User: The target is a CENP-V/GFA domain-containing protein from Aspergillus.

Target sequence: MVERSLTGACLCGKITYRVDLPAGTPSPKVALCHCEDCKRNTGTPFSSNLLVPKPTFTYTAGTPKVYAHPSGDLGNELQRHFCGDCGSPLNTQPGGRGVVTVKTGTLDAESRGELGLALEIYCKRREPWVDQIGSVPKAEAMP

Starting minibinder: LTYKEVEKIADEVIKKHGVELDVLIFSDKDDYAIILLDENGFVLEAVEMSVDSTPEEYADAIDELIEKYKQ

Structure prediction before any mutation:
Amino acid sequence: MVERSLTGACLCGKITYRVDLPAGTPSPKVALCHCEDCKRNTGTPFSSNLLVPKPTFTYTAGTPKVYAHPSGDLGNELQRHFCGDCGSPLNTQPGGRGVVTVKTGTLDAESRGELGLALEIYCKRREPWVDQIGSVPKAEAMP
Amino acid sequence: LTYKEVEKIADEVIKKHGVELDVLIFSDKDDYAIILLDENGFVLEAVEMSVDSTPEEYADAIDELIEKYKQ
């Protein structure tokens, strides 16, 4: 039984998708990745990913273009889905695994508001101008 | 170790614990990132290991990941 859905689209809106969260699913958790490939794939200093089981993910409009990336010398193949018209990176799907790594920037704003940061990987490659996220204390705004 | 060898070790350690977990493995240069997933496919924990680590070191690291979750 589906409790709620997250939705998203590419920049031009031609490709849309949903993630169906089963009843009892905890708050969706985000992983940030500072690896070099993620930076090149997204054009950002790190990627922001919602990791979900493949059966929960459905394209609702349009067809993505897929780049089969052989992931360097250590290689498993990553299938990088993006919009062929506007270029938005939508998700990455590791070959042989039943997981979709949704690029969280393509989720609709209301869906992004439901996410929580769980993990950062390859932090040794964090850009020196990017502060730690999620565990950096914020100045308290006390009235 | 190769990606396939790390994957086999992870599957064997998970089977030994008798848990309904999975791993997701990414590579970057000379490291693997080993991400533990819960039974619903959501992220629990991760460890980064050098390709030059021994099979026993990989098994021990994955064992420790699973033990953290069980606590």

Advisor: Nothing here is measured in a lab; every structure and outcome is a computed prediction.

User: Relative to the starting design, our reference, is the K68->R candidate a tighter or a looser binder?

Advisor: Neither; predicted affinity is about the same, so the reference stays. Binder position 68 lies in helix 2, where neither lysine nor arginine makes lasting contact with the target.

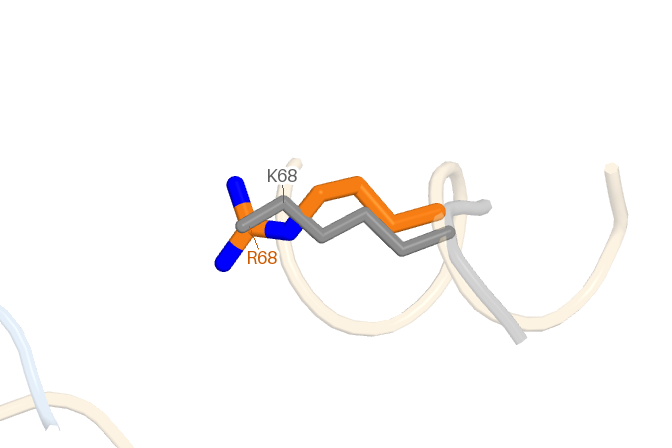
K68->R is shown with the old side chain gray and the new one orange; target residues, blue in close-ups, are too distant to appear. Only one of the repeated predictions is pictured each time, with dashes for its possible hydrogen bonds; the text counts only contacts that most of the models share.

User: Should the candidate with L24->M, K29->V, Y32->F and A33->D bind worse than the reference?

Advisor: Yes, it is predicted to bind worse. In the reference, the binder's strands place L24 against target P94 and R97, Y32 against target L74, and A33 against target Y122. The candidate cannot be placed reliably, so its contacts are unknown. Burying aspartate's charge beside an aromatic ring may be one cost.

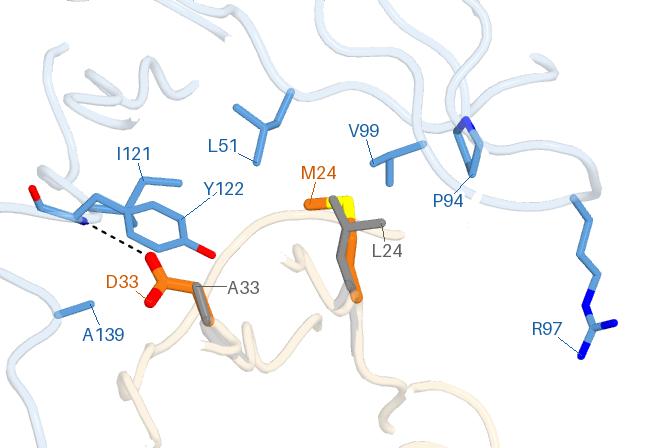
L24->M and A33->D are shown with target P94, R97, I121 and Y122.

User: Is the combination E7->M, K29->S, I35->W and E48->D worth pursuing for binding?

Advisor: No, predicted binding is weaker, and no dependable bound structure emerges. Methionine cannot reproduce the salt bridge from binder E7, in helix 1, to target R97. Aspartate may be too short for the hydrogen bond from binder E48, in strand 3, to the target's Y122 backbone, while tryptophan could crowd target I121.

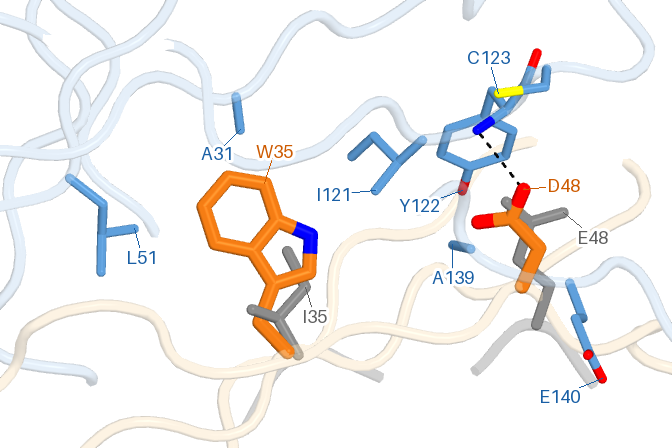
E48->D and I35->W are shown with target L51, I121, Y122 and A139.

User: Do L24->I, S27->D, D28->I and E48->L make a tighter or a looser binder?

Advisor: Looser, by prediction, with an uncertain position on the target. Isoleucine cannot form the salt bridge that binder D28, in strand 1, makes with target R125. Leucine likewise lacks the polar tip of binder E48. Either loss could matter, but neither is isolated.

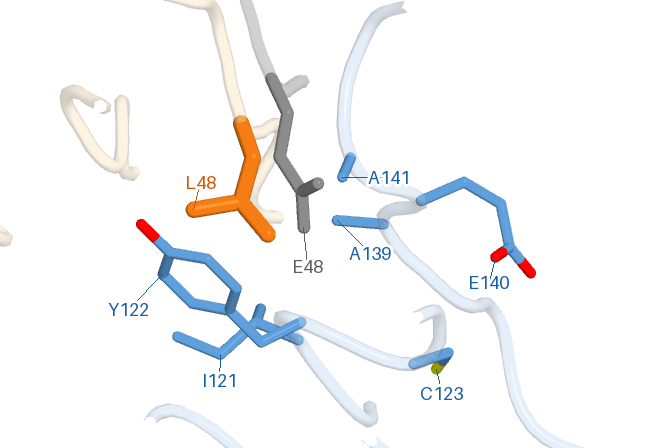
E48->L is shown with target I121, Y122, A139 and E140.

User: Should Y3->H, G41->W and A46->V weaken binding?

Advisor: No, predicted binding is about the same, and the reference stays. Binder H3 keeps the contact with target N76 and adds a backbone hydrogen bond to target L74. The binder's loop residue W41 reaches target V52, P53 and V99, while position 46 trades target L119 for A139. Losses elsewhere, including binder V43 against target L51, may offset the gains.

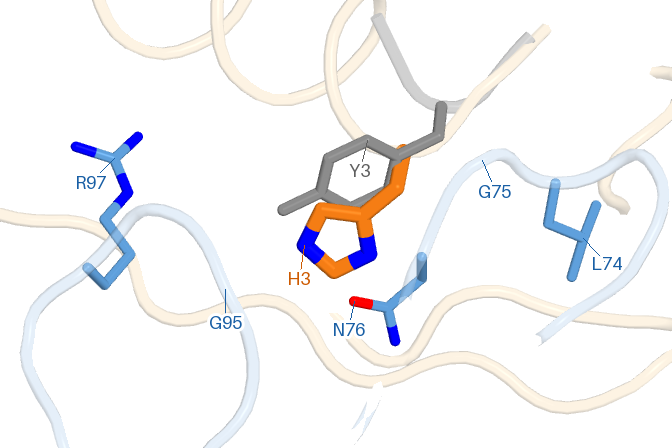
Y3->H is shown with target L74, G75 and N76.

User: Is S27->P worth pursuing?

Advisor: Not for binding, which is predicted to be essentially unchanged. Proline in binder strand 1 still rests against target L74 and also meets N76. Binder Y3 gains a backbone hydrogen bond to target L74, but binder D22 loses its salt bridge to target R97. Serine stays.

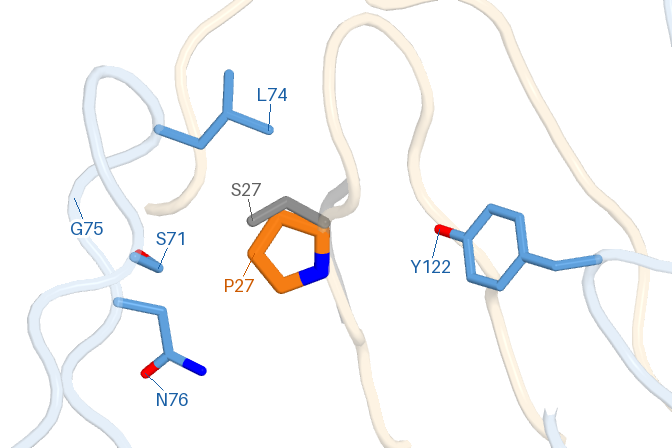
S27->P is shown with target S71, L74 and N76.

User: With D28->Y, N40->Y and F42->Q, is binding tighter or looser?

Advisor: Tighter, in the prediction, and this becomes the reference. Binder Y28 gives up the salt bridge to target R125 but still lies against it, C35 and Y122, and extends to E36 and D37. In the binder's loop, N40 only grazes target P53, whereas Y40 covers target G24, T25 and P26 and hydrogen-bonds to the G24 backbone. Binder Q42 trades contact with target T25 for a hydrogen bond to the target's K29 backbone. Broader coverage and new hydrogen bonds plausibly help, though no single mutation can take the credit.

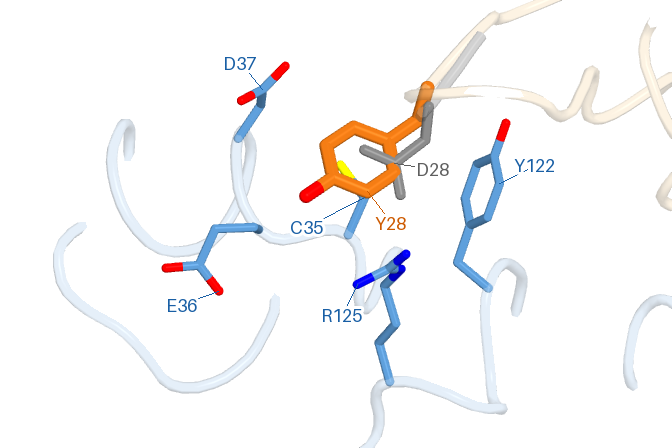
D28->Y is shown with target C35, E36, D37, Y122 and R125.

User: Should a candidate with E7->I, Y28->F and D31->N bind worse than this new reference?

Advisor: Yes, weaker binding is expected. Binder I7 still touches target R97 but cannot pair with its charge, and binder N31, in strand 2, loses the salt bridge to target K124. Binder F28 shifts from target E36, D37 and R125 toward C33 and I121. Hydrogen bonds with target Y122 also disappear, suggesting that nonpolar contact does not replace these polar links.

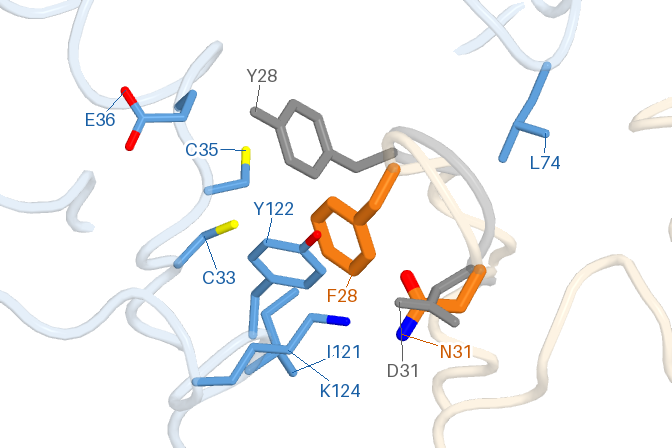
Y28->F and D31->N are shown with target C33, C35, Y122 and K124.

User: Is the set D22->E, Y32->F, V47->I and E48->T worth pursuing?

Advisor: No, it is predicted to bind worse. Binder T48 still touches target Y122 but loses glutamate's hydrogen bonds with target Y122, E140 and M142. Binder E22 keeps its charge yet misses the salt bridge to target R97, so geometry probably matters too. Binder F32 retains the contact with target L74, and position 47 remains peripheral.

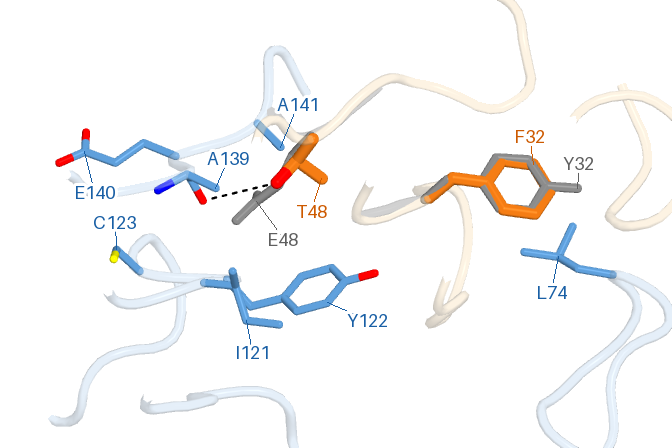
E48->T and Y32->F are shown with target L74, Y122, A139 and E140.

User: Do L24->K, F26->R and S53->Q tighten or loosen binding?

Advisor: They are predicted to loosen it. In strand 1, binder F26 nestles against target L78, P94 and T101; arginine loses those contacts and approaches the similarly charged target R80. Binder K24 brings a charge beside target L51 and V99, and binder Q53 loses serine's hydrogen bond to target P143. Positive charges probably suit this largely nonpolar, arginine-bordered surface poorly.

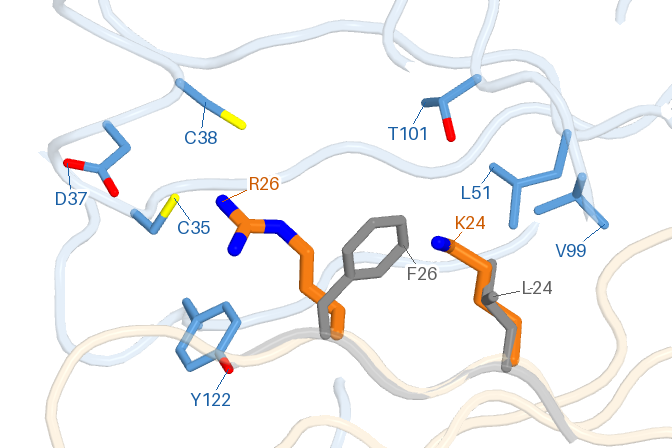
F26->R and L24->K are shown with target L51, V99, T101 and Y122.

User: Should the Y58->F candidate bind worse?

Advisor: No, its computed binding roughly matches the reference, which stays. Neither ring at this position in binder helix 2 consistently reaches the target, so removing the hydroxyl apparently costs the interface little.

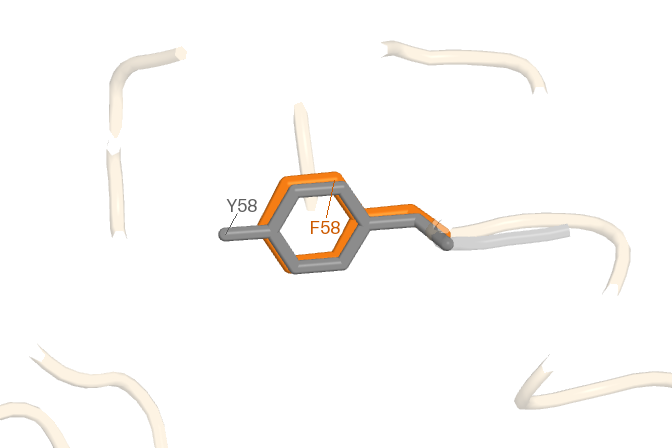
Y58->F is shown with no target residue near enough to draw.

User: Is a candidate carrying D11->M, V23->A, K29->E and A33->L worth pursuing?

Advisor: No, modelled binding is worse, even though binder E29 gains a salt bridge to target R125. In strand 2, binder L33 still meets target I121 and Y122 but loses the backbone hydrogen bond to Y122. Binder Y3 and L24 also lose links to target L74 and L51, respectively. The bulkier leucine may keep the strand from settling closely.

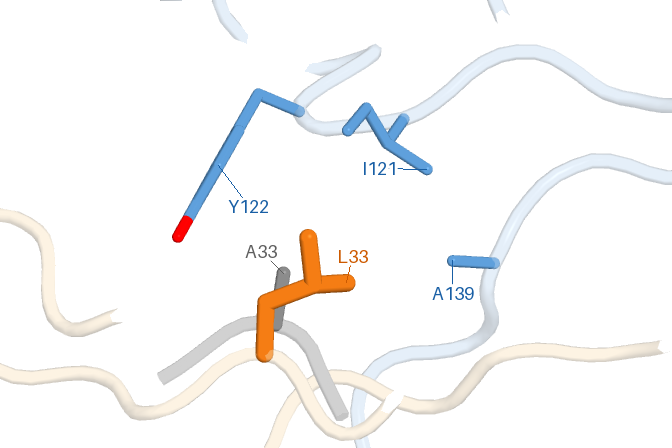
A33->L is shown with target I121, Y122 and A139.

User: Is binding tighter or looser with Y3->N, Y28->H and E48->F?

Advisor: Looser, according to the prediction. Binder F48 spreads across target I121, Y122, A139, E140 and M142, but without glutamate's hydrogen bonds. Binder H28 covers less than tyrosine, while N3 stays against target N76. Binder positions 26, 28 and 31 lose their backbone hydrogen bonds with target Y122, which may outweigh the added ring contact.

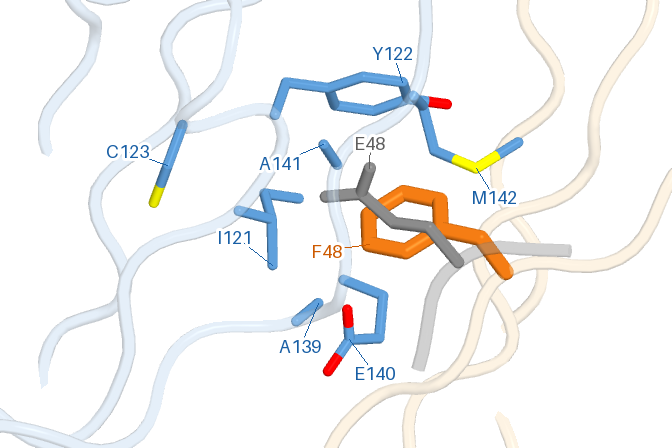
E48->F is shown with target I121, Y122, A139, E140 and M142.

User: Should E7->M, A46->V and E48->K make binding worse?

Advisor: Yes, predicted binding is far worse, and the new contacts cannot be established. In the reference, binder E7 pairs with target R97, and binder E48 links target Y122 to the stretch around E140. Removing one negative charge and reversing the other could undermine separate anchors at once.

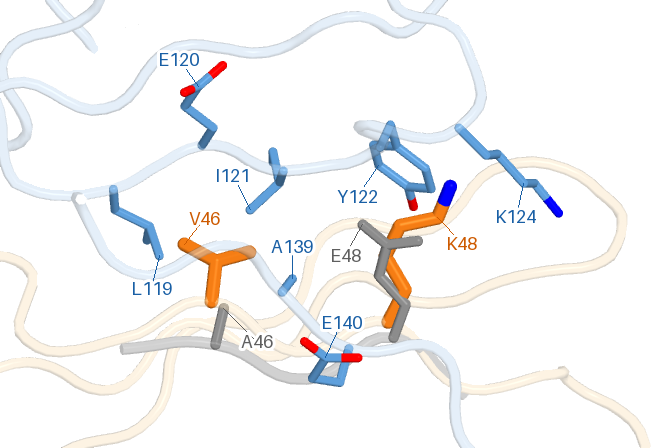
E48->K and A46->V are laid onto the reference's pose, beside target L119, Y122, K124 and A139.

User: Are D22->Q, D31->W, Q42->W and E48->M worth pursuing together?

Advisor: No, the candidate is expected to bind far worse, with no trustworthy arrangement on the target. It removes the acids that pair with target R97 and K124, along with the side chains that hydrogen-bond to the target backbone at K29 and Y122. Those polar links may help orient the binder.

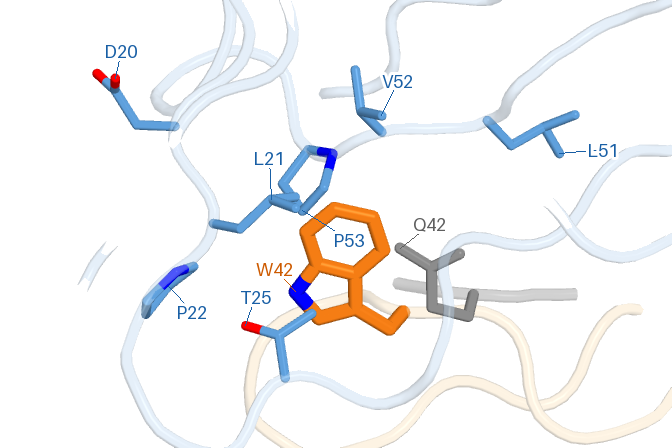
Q42->W is shown with target T25, L51, V52 and P53.

User: Do L37->I, G41->A, V43->P and K68->R give a tighter or a looser binder?

Advisor: A tighter one, by prediction, and all four mutations enter the reference. Binder G41 only skims the surface, whereas A41 settles against target L51, V52, P53 and V99, a nonpolar patch suited to its methyl group. Binder P43 keeps contact with target K29, L51 and L119 and may stiffen the loop. Binder I37 remains marginal and R68 makes no lasting contact, so the loop mutations are the likelier contributors, though neither is tested alone.

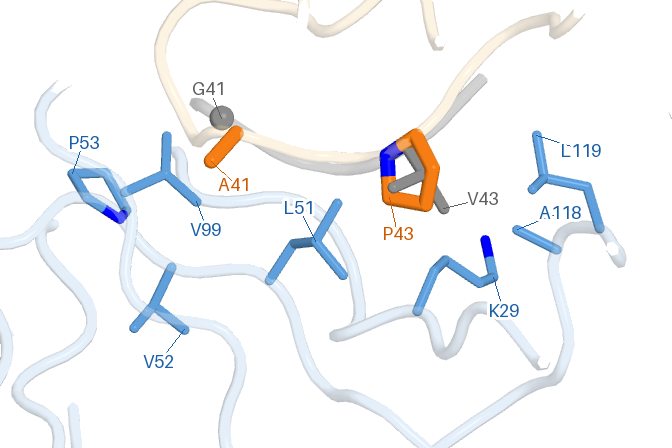
V43->P and G41->A are shown with target K29, L51, V52, P53, V99 and L119.

User: Should V23->A, K29->Y, I35->N and D38->P weaken binding relative to that reference?

Advisor: Yes, the predicted loss is large. Binder I35, in strand 2, lies against target I121, a hydrophobic pairing that asparagine would suit poorly. Proline at binder position 38 might also distort its loop. The other mutated residues have little contact to lose, and the candidate's placement is too uncertain to settle the cause.

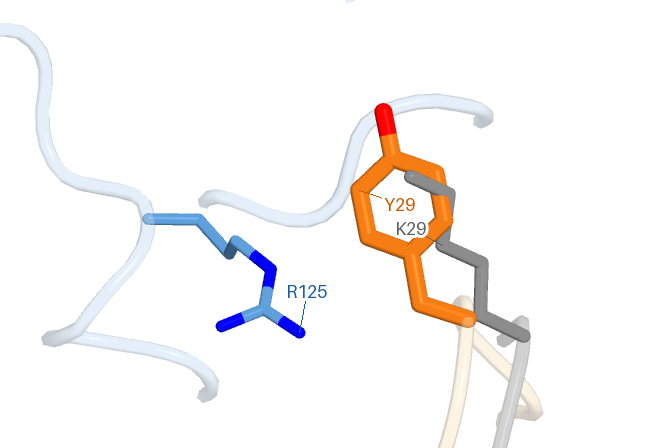
K29->Y is shown with target R125.

User: Is the candidate with S27->W, Y32->M and A41->D worth pursuing?

Advisor: No, its computed binding is far worse. Binder D41 keeps target P53 and V99 but loses L51 and V52, plausibly because a charge is unwelcome on that patch. Binder W27 still touches target L74, but M32 does not. The salt bridge between binder D11 and target R97 also disappears, and a new one between binder D31 and target R125 apparently cannot compensate.

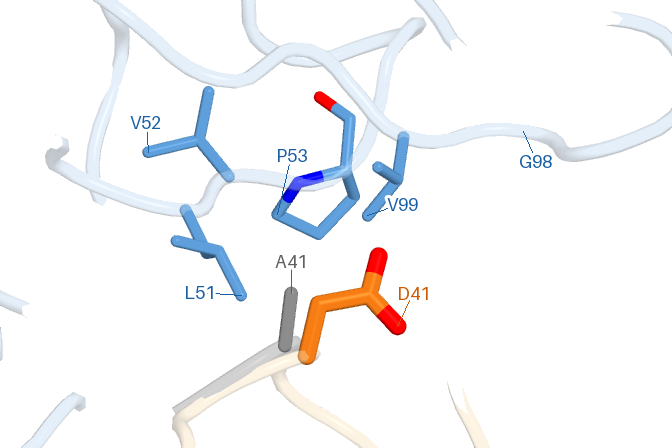
A41->D is shown with target L51, V52, P53 and V99.

User: Is the T2->K candidate tighter or looser than the reference?

Advisor: It is predicted to be tighter and becomes the reference. Near the binder's N-terminus, threonine only brushes target L74. Lysine lies against that leucine and hydrogen-bonds to the target's D73 backbone, although binder Y3 loses contact with target G75. This gain belongs to one mutation, probably because lysine combines a long nonpolar stem with a hydrogen-bonding tip.

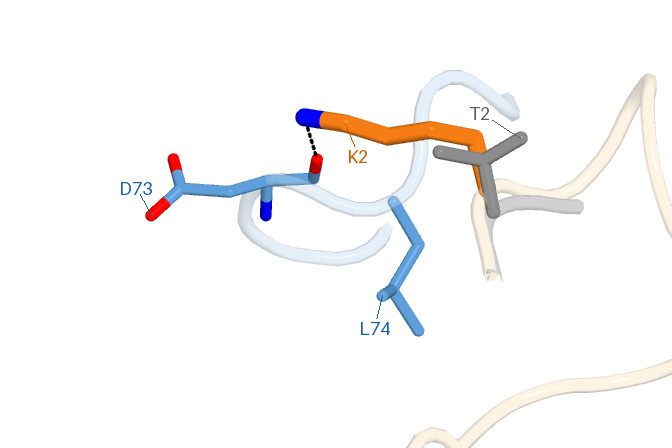
T2->K is shown with target D73 and L74.

User: Which design is best overall, and what does this target want from a binder?

Advisor: The best carries T2->K, D28->Y, L37->I, N40->Y, G41->A, F42->Q, V43->P and K68->R, and is predicted to bind far better than the start.

Final sequence: LKYKEVEKIADEVIKKHGVELDVLIFSYKDDYAIILIDEYAQPLEAVEMSVDSTPEEYADAIDELIERYKQ

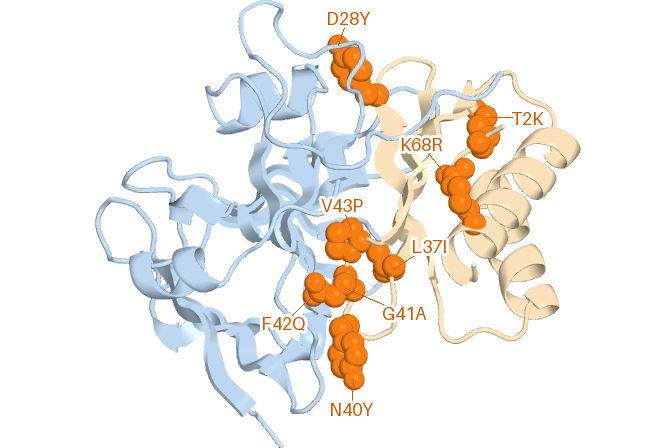
The final complex shows the target in pale blue and the binder in pale orange, with side chains that differ from the start as orange spheres.

The predictions favor a close, hydrogen-bonded fit around target Y122, built from binder F26, Y28, D31, a small A33 and E48. They favor acids at binder positions 7, 11 and 22 facing target R97, and hydrophobic or aromatic side chains at binder positions 24, 26, 32 and 35. In the binder's loop, the preferred pattern is aromatic Y40, nonpolar A41, polar Q42 and rigid P43, while K2 adds a hold at target D73 and L74.

The predictions argue against charges at binder positions 24, 26, 33 and 41, extra bulk at 33, and replacing I35 or the acids facing target R97. Every candidate replacing binder E48 fares worse. These warnings all come from combined mutations, so each position's share remains an inference.